# A minibinder for a DUF1738 domain-containing protein

The target is a DUF1738 domain-containing protein from Arcobacteraceae, possibly a single domain of it.

Target sequence: MKTTTVEKLFVETVESAMSAIKFPKTKSQINGSTGRSYTKVNQLLLISSQTINKYESNEWLSKEQAESLNLSIMKDTKGTMLFSTNIKEDANNTYVDKESGEVKPFKVKTYNYYYVFNLDQLEQKKQKENKA

Starting binder sequence: NEEFEEDFDEDDVIDGLKEFFEAIWEIMKRRGISSKPLENKLRSFLKIKDRKEFKRAFRENREELLREARKLAREL

Structure prediction before any mutation:
Amino acid sequence: MKTTTVEKLFVETVESAMSAIKFPKTKSQINGSTGRSYTKVNQLLLISSQTINKYESNEWLSKEQAESLNLSIMKDTKGTMLFSTNIKEDANNTYVDKESGEVKPFKVKTYNYYYVFNLDQLEQKKQKENKA
Amino acid sequence: NEEFEEDFDEDDVIDGLKEFFEAIWEIMKRRGISSKPLENKLRSFLKIKDRKEFKRAFRENREELLREARKLAREL
């Protein structure tokens, strides 16, 4: 079965998020493992997903974090795409620092994707039976 | 009433939208995703510094942005 490309999924995520954006105050979304708040762009993505899917929880976990807490992802659910930002030095794109005279690299900001799941999409794993 | 968790307010939404548009712009260029109408809109939004102006522009252009994104998704 043909599936959606990453580029198509990205554009569909853009459409979905824009369709759900609201400006009134709302509850911040948090990482359910660390308790930390997400970046503003990821807050927007999470709030949009929460609104569209009618999730009650404001807590989210990656698959790996859910597994660490003995939680499994419910069948037929999809994660919410978030962005991670990388700032890298580009050794091939440099400038001369006027104060020091040294050649220094420019910094480049790039974006990667990752997926998280609302607590409403997770359930407790059953304890494995002892093997004979 | 003042015992709330941190809120994500209107200014936060606008700031998040600016970063969202920056991310879309960077990813489209890096991945070779092309749409002149969408790119033109993104470019114009990224020049807007004032939050109230940004919000107004987004509200006025939301439906066109959605149509162009939807069209692009179908082409991909």

All structures and outcomes below are computed predictions, and none has been verified by experiment.

## 1. F8→Y/A23→L

The F8→Y/A23→L mutant is predicted to bind the target less well than the starting design, which serves as the template.

Binder F8, in the N-terminal loop, pairs its backbone with target T26 and rests against target K40, Q43, L44 and I47. Tyrosine keeps these contacts and adds a hydrogen bond to the K40 backbone, but no longer packs against T26. In helix 1, L23 meets target F83 and Y111, as alanine does, while binder R30 moves its hydrogen bond from the backbone of target Y111 to that of K109. Either larger side chain could be crowding the fit. Neither edit is kept.

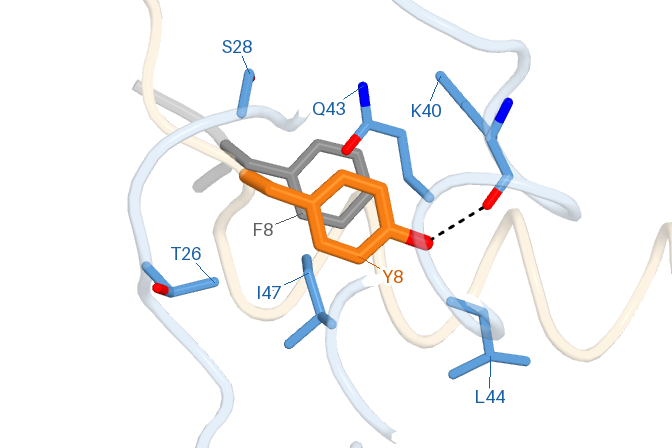
F8→Y beside target T26, K40, Q43, L44 and I47, with the old side chain in gray, the new one in orange and target residues in blue. Dashes in these pictures mark polar contacts in a single prediction; the text goes by what most predictions agree on, which may be fewer bonds.

## 2. I27→E

In the I27→E mutant, the modelled interaction with the target is greatly weakened.

Binder I27, in helix 1, lies against the aromatic rings of target F10, F83 and Y111. Glutamate touches V6 and Y111 but loses both phenylalanines, and binder R30 gives up its hydrogen bond to the target Y111 backbone. The likely cost is placing a charge on a surface suited to hydrocarbon. The template keeps isoleucine.

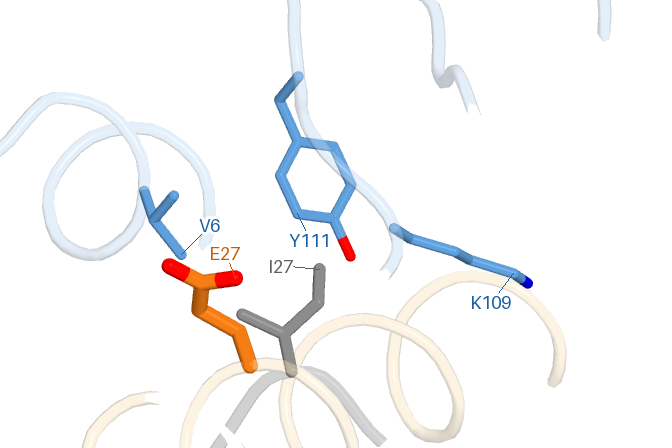
I27→E near target V6, K109 and Y111, with the old binder overlaid on the new pose.

## 3. E5→K/V13→T

Placed in the template, E5→K/V13→T is predicted to favor binding.

Binder E5, in the loop, lies against target K27, whereas lysine only grazes target S28. In helix 1, T13 keeps valine's contact with target F23, as suits a side chain of nearly the same shape. The contacts do not explain the gain, and neither edit can be credited alone. This mutant becomes the template.

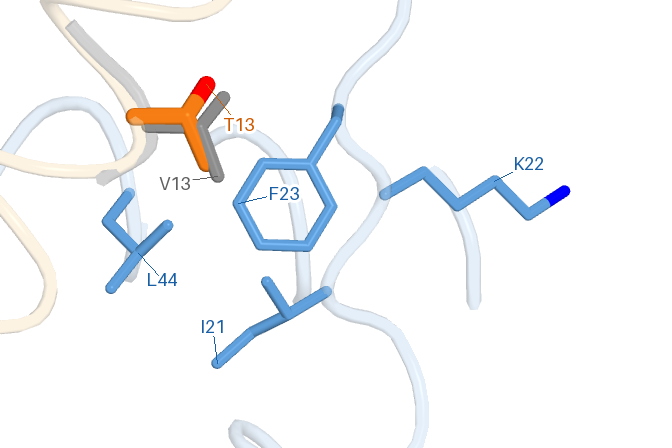
V13→T with target I21, K22, F23 and L44.

## 4. G16→A

The G16→A mutant is expected to bind far worse than the template.

Binder G16, in helix 1, just brushes target K40, V41 and L44. The added methyl presses against K40 and L44. Elsewhere, binder I24 gains target F10, but binder F20 loses target M18 and binder R62 loses its hydrogen bond to the target I21 backbone. Alanine usually suits a helix better than glycine, but here the helices seem to pass too closely to leave room for a side chain. Glycine stays.

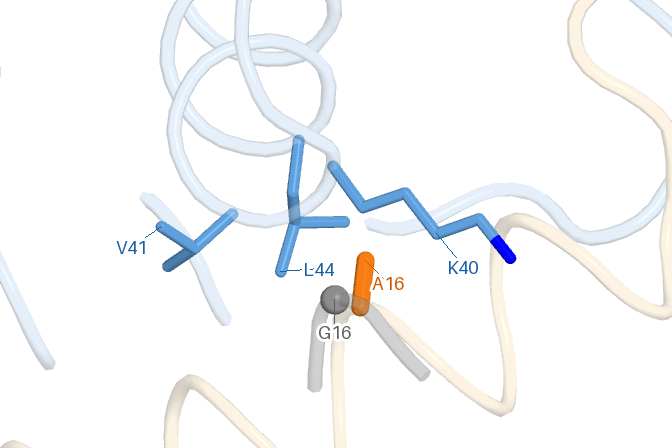
G16→A facing target K40, V41 and L44.

## 5. R30→M/L65→N

With R30→M/L65→N, the computed interaction is much weaker.

Binder R30, in helix 1, hydrogen bonds to the target Y111 backbone, a residue that methionine only skims. In helix 3, binder L65 covers target M18, while asparagine makes just a glancing contact with target F10. The binder settles differently, and its I14 leaves target F23. Replacing a nonpolar leucine with an amide beside M18 is a plausible cause, though the edits are not separated. Both are dropped.

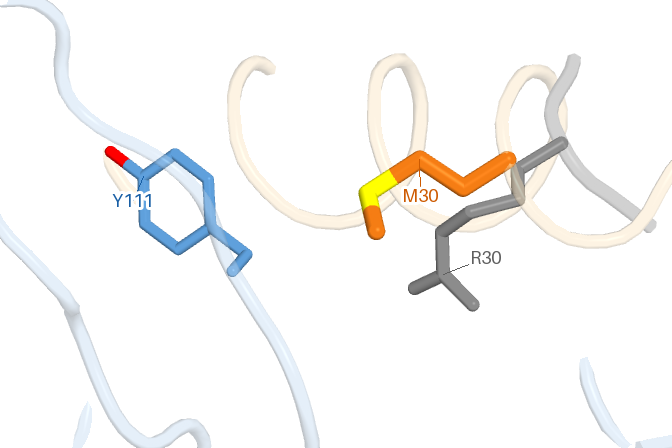
R30→M beside target Y111, with the old binder overlaid on the new pose.

## 6. E6→S/I24→F

In the model, E6→S/I24→F is strongly unfavorable to binding.

Binder E6 is only loosely associated with target T26, K27 and S28, and serine at this loop position forms backbone hydrogen bonds with S28. In helix 1, I24 touches target V14, whereas phenylalanine reaches V6 and F10 instead. The binder moves, and its T13 and I14 both lose target F23. The bulky ring may be levering helix 1 out of place, but the serine's share is unknown. The template is unchanged.

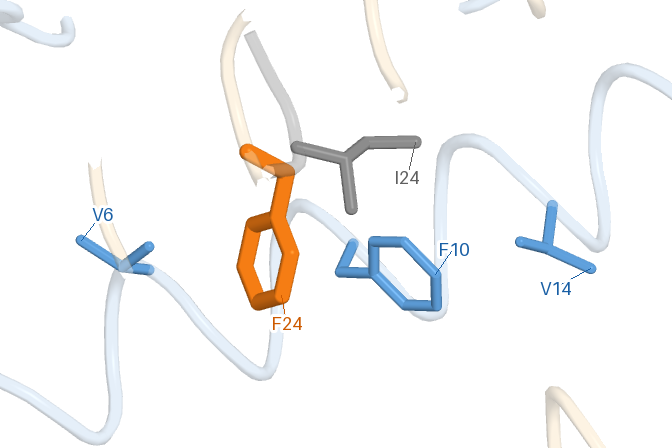
I24→F with target V6, F10 and V14.

## 7. G16→E

The G16→E mutant is predicted to bind much more poorly.

Glycine sits close to target K40, V41 and L44. With glutamate, the model finds no reliable placement for the binder, so no new contacts can be read. A possible charge partner in K40 does not rescue it. Together with the alanine mutant, this suggests that space is the constraint at binder position 16. Glycine is retained.

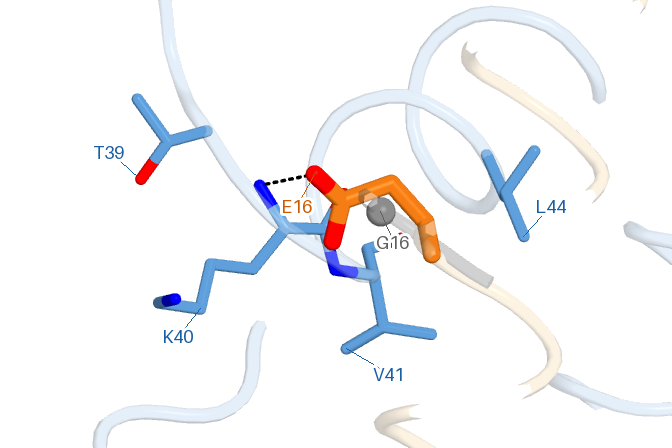
G16→E with target T39, K40, V41 and L44.

## 8. F20→I

In the F20→I mutant, the predicted interaction is strengthened.

Binder F20, in helix 1, contacts target V14, M18, I21, L45 and F83. Isoleucine keeps V14 and M18, adds V41 and gives up the rest. Around it, binder L17 gains target M18 and I21, and binder T13 gains target L44, although binder E19 and E22 lose target Y111. The smaller, branched side chain probably lets its neighbors settle more closely into this hydrophobic patch. This mutant is the new template, carrying E5→K/V13→T/F20→I.

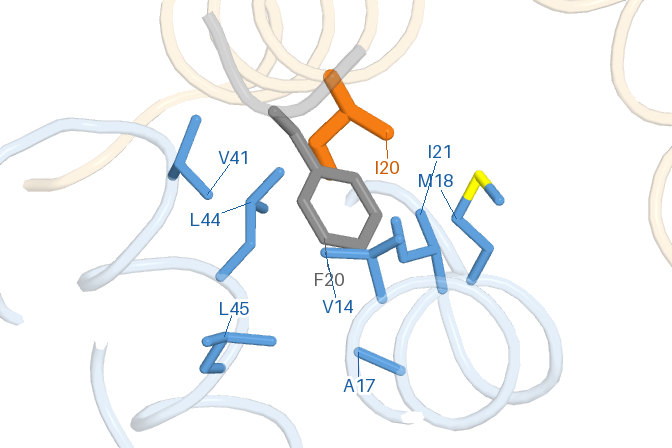
F20→I among target V14, A17, M18, I21, V41, L44 and L45.

## 9. L17→V/E19→F

Adding L17→V/E19→F to the template appears highly unfavorable to predicted binding.

Both positions are in helix 1. Binder L17 reaches target M18, I21 and F23, but the shorter valine holds no lasting contact. F19 rests on target V41, which glutamate only brushes. The binder is displaced, its I27 loses target Y111, and its R62 loses the hydrogen bond to the target M18 backbone. Lost reach at position 17 is a reasonable explanation, though the new ring may contribute. Neither edit is carried forward.

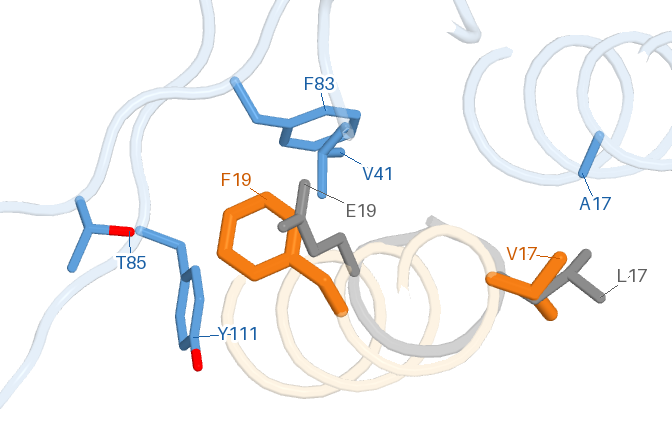
L17→V/E19→F with target A17, V41, F83, T85 and Y111, the old binder overlaid on the new pose.

## 10. R30→S

The R30→S mutant probably binds about as well as the template, according to the model.

Here binder R30 forms a salt bridge with target E7 and a hydrogen bond to the target K109 backbone. Serine keeps neither. These polar links may be worth little because water can satisfy the same groups. The result also casts suspicion on L65→N in mutant 5, although the template and the replacement at position 30 differ. With no gain, R30 stays.

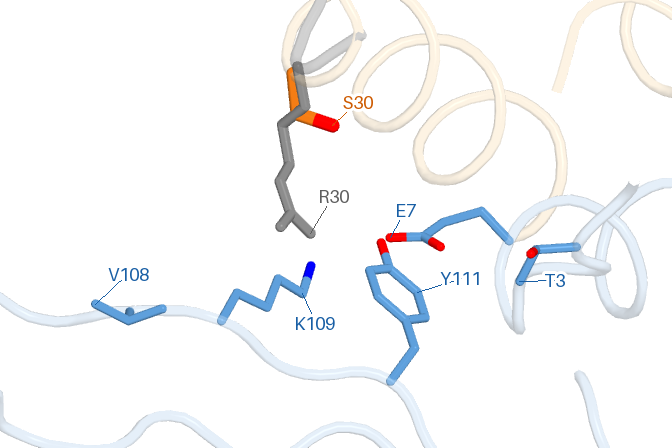
R30→S with target T3, E7, V108, K109 and Y111.

## 11. E26→S/F58→Q

In the E26→S/F58→Q mutant, the modelled interaction is sharply weakened.

Binder E26, in helix 1, makes a salt bridge with target K109, and serine touches target Y111 instead. In helix 3, binder F58 covers target M18, I21 and F23. Glutamine keeps only M18, adding a hydrogen bond to its backbone. The binder repositions, with its E6 losing backbone pairing to target S28 and its D7 losing the salt bridge to target K25. An amide is probably a poor substitute for a ring on this nonpolar patch, but F58→Q is not tested alone. Both edits are discarded.

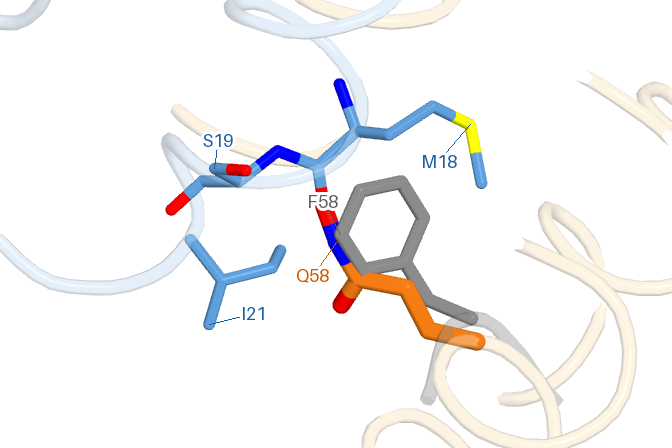
F58→Q near target M18, S19 and I21, with the old binder overlaid on the new pose.

## 12. E26→K

On this template, E26→K seems inconsequential for predicted binding.

Reversing the charge removes the salt bridge to target K109, and the binder's new lysine finds no stable partner. That ion pair therefore looks dispensable, which points toward F58→Q as the more damaging edit in mutant 11. The template keeps E26.

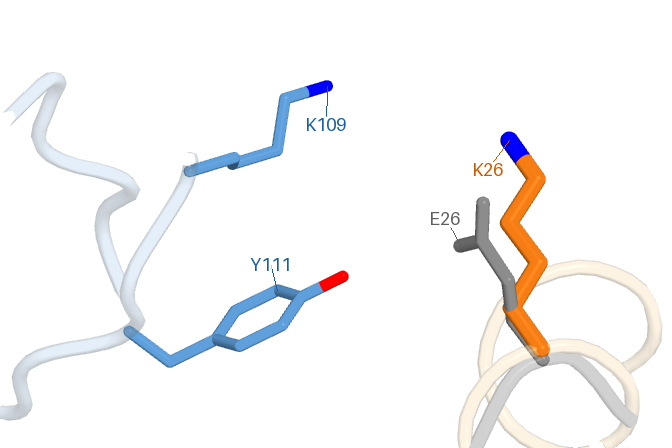
E26→K with target K109 and Y111.

## 13. F8→N/L66→Y

The F8→N/L66→Y mutant is expected to bind far less well.

In the template, binder F8 ties the loop to target K40, Q43, L44 and I47, and binder L66, in helix 3, lies across target E15, M18 and S19. The mutant yields no dependable docking arrangement. Asparagine could remove a hydrophobic anchor, tyrosine could crowd the target helix, or both. Neither is adopted.

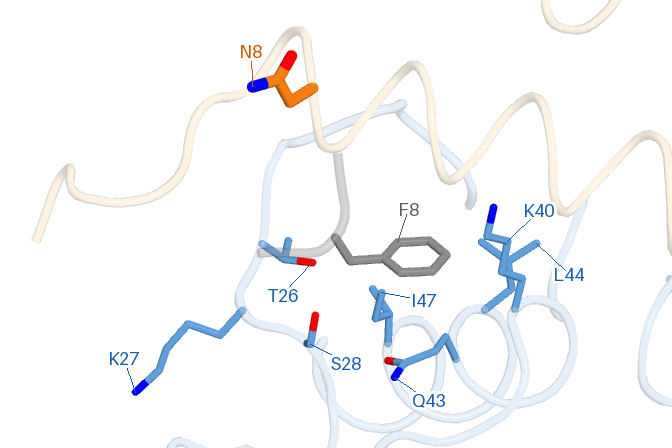
F8→N with target T26, K27, S28, K40, Q43, L44 and I47, the mutant overlaid on the template's pose.

## 14. K55→Q/L76→M

With K55→Q/L76→M, the predicted interaction is substantially weakened.

In helix 3, Q55 touches target F23 just as lysine does. The binder's C-terminal L76 sits against target E7, K8 and V11, whereas methionine keeps K8 and turns to T3. The binder slides, so that its L17 loses target M18 and I21 and its I20 loses target V14. New contacts from binder E19, including a salt bridge to target K109, apparently do not compensate. The disturbed hydrophobic center probably explains the loss, but either edit could trigger it. The template stands.

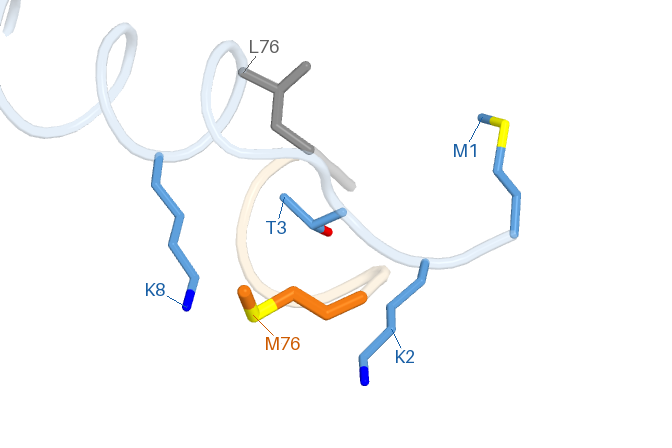
L76→M near target M1, K2, T3 and K8, with the old binder overlaid on the new pose.

## 15. L66→A

In the model, L66→A makes little difference to binding.

Alanine retains leucine's contact with target E15 but not those with M18 and S19. Binder L17 and F21 also lose target M18, while binder R62 moves against it and binder F54 gains target F23. This repacking may offset the losses. A large side chain seems unnecessary at position 66, so losing leucine's contacts is unlikely by itself to explain mutant 13. The template keeps L66.

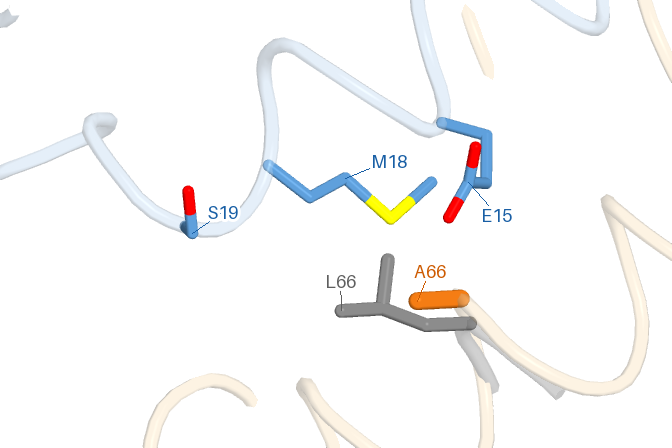
L66→A facing target E15, M18 and S19.

## 16. F4→N/R74→Q

The F4→N/R74→Q mutant is predicted to bind about as well as the template.

Binder F4, in the loop, only grazes target I30 and S37, and asparagine makes no persistent contact. At the end of helix 3, Q74 brushes target K8 as lightly as arginine does. Both positions seem too peripheral to matter much. The edits are not kept.

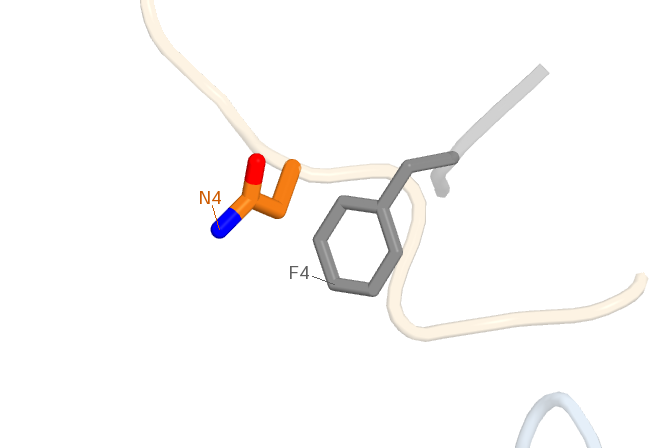
F4→N, with the old binder overlaid on the new pose and no target residue close enough to be drawn.

## 17. E3→P

In the E3→P mutant, the computed interaction is preserved.

Neither glutamate nor proline at binder position 3 engages the target consistently. Binder F21 loses its contact with target M18, at no evident cost. Proline's rigid backbone is presumably tolerated because this end of the loop lies outside the interface. The template remains as it is.

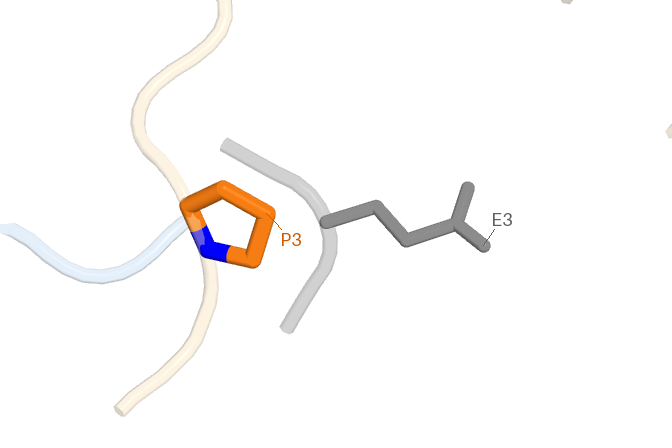
E3→P, with the old binder overlaid on the new pose and no target residue near enough to be drawn.

## The final design and what the target wants

The best design is mutant 8, which carries E5→K/V13→T/F20→I. Its interface is modelled with confidence, and it is predicted to bind far better than the starting design.

Final binder sequence: NEEFKEDFDEDDTIDGLKEIFEAIWEIMKRRGISSKPLENKLRSFLKIKDRKEFKRAFRENREELLREARKLAREL

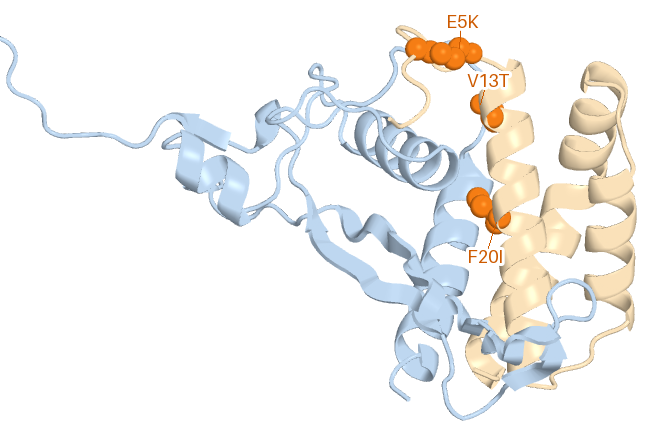
The whole final complex, with the target in pale blue, the binder in pale orange and the side chains that differ from the start as orange spheres.

The predictions favor a closely fitted hydrophobic face on helix 1. The clearest evidence comes from single edits: binder position 16 does best as glycine opposite target K40 and L44, position 20 as isoleucine rather than phenylalanine against target V14, M18 and V41, and position 27 as a nonpolar side chain against target F10 and Y111.

Paired edits suggest, less firmly, keeping binder L17 and F58 over target M18, I21 and F23, and binder F8 against target L44 and I47, with the loop backbone paired to target T26 and S28. Binder I24, L65 and L76 are likewise best left alone. The gain from K5 and T13 belongs to the pair.

There is more freedom at binder positions 3, 4 and 74, position 66 tolerates alanine, and the salt bridges from E26 and R30 each appear expendable. The predictions disfavor a side chain at position 16, a charge at 27, and probably extra bulk at 24 or polar replacements for the hydrophobic anchors. New hydrogen bonds and salt bridges do not appear to make up for disturbed hydrophobic packing.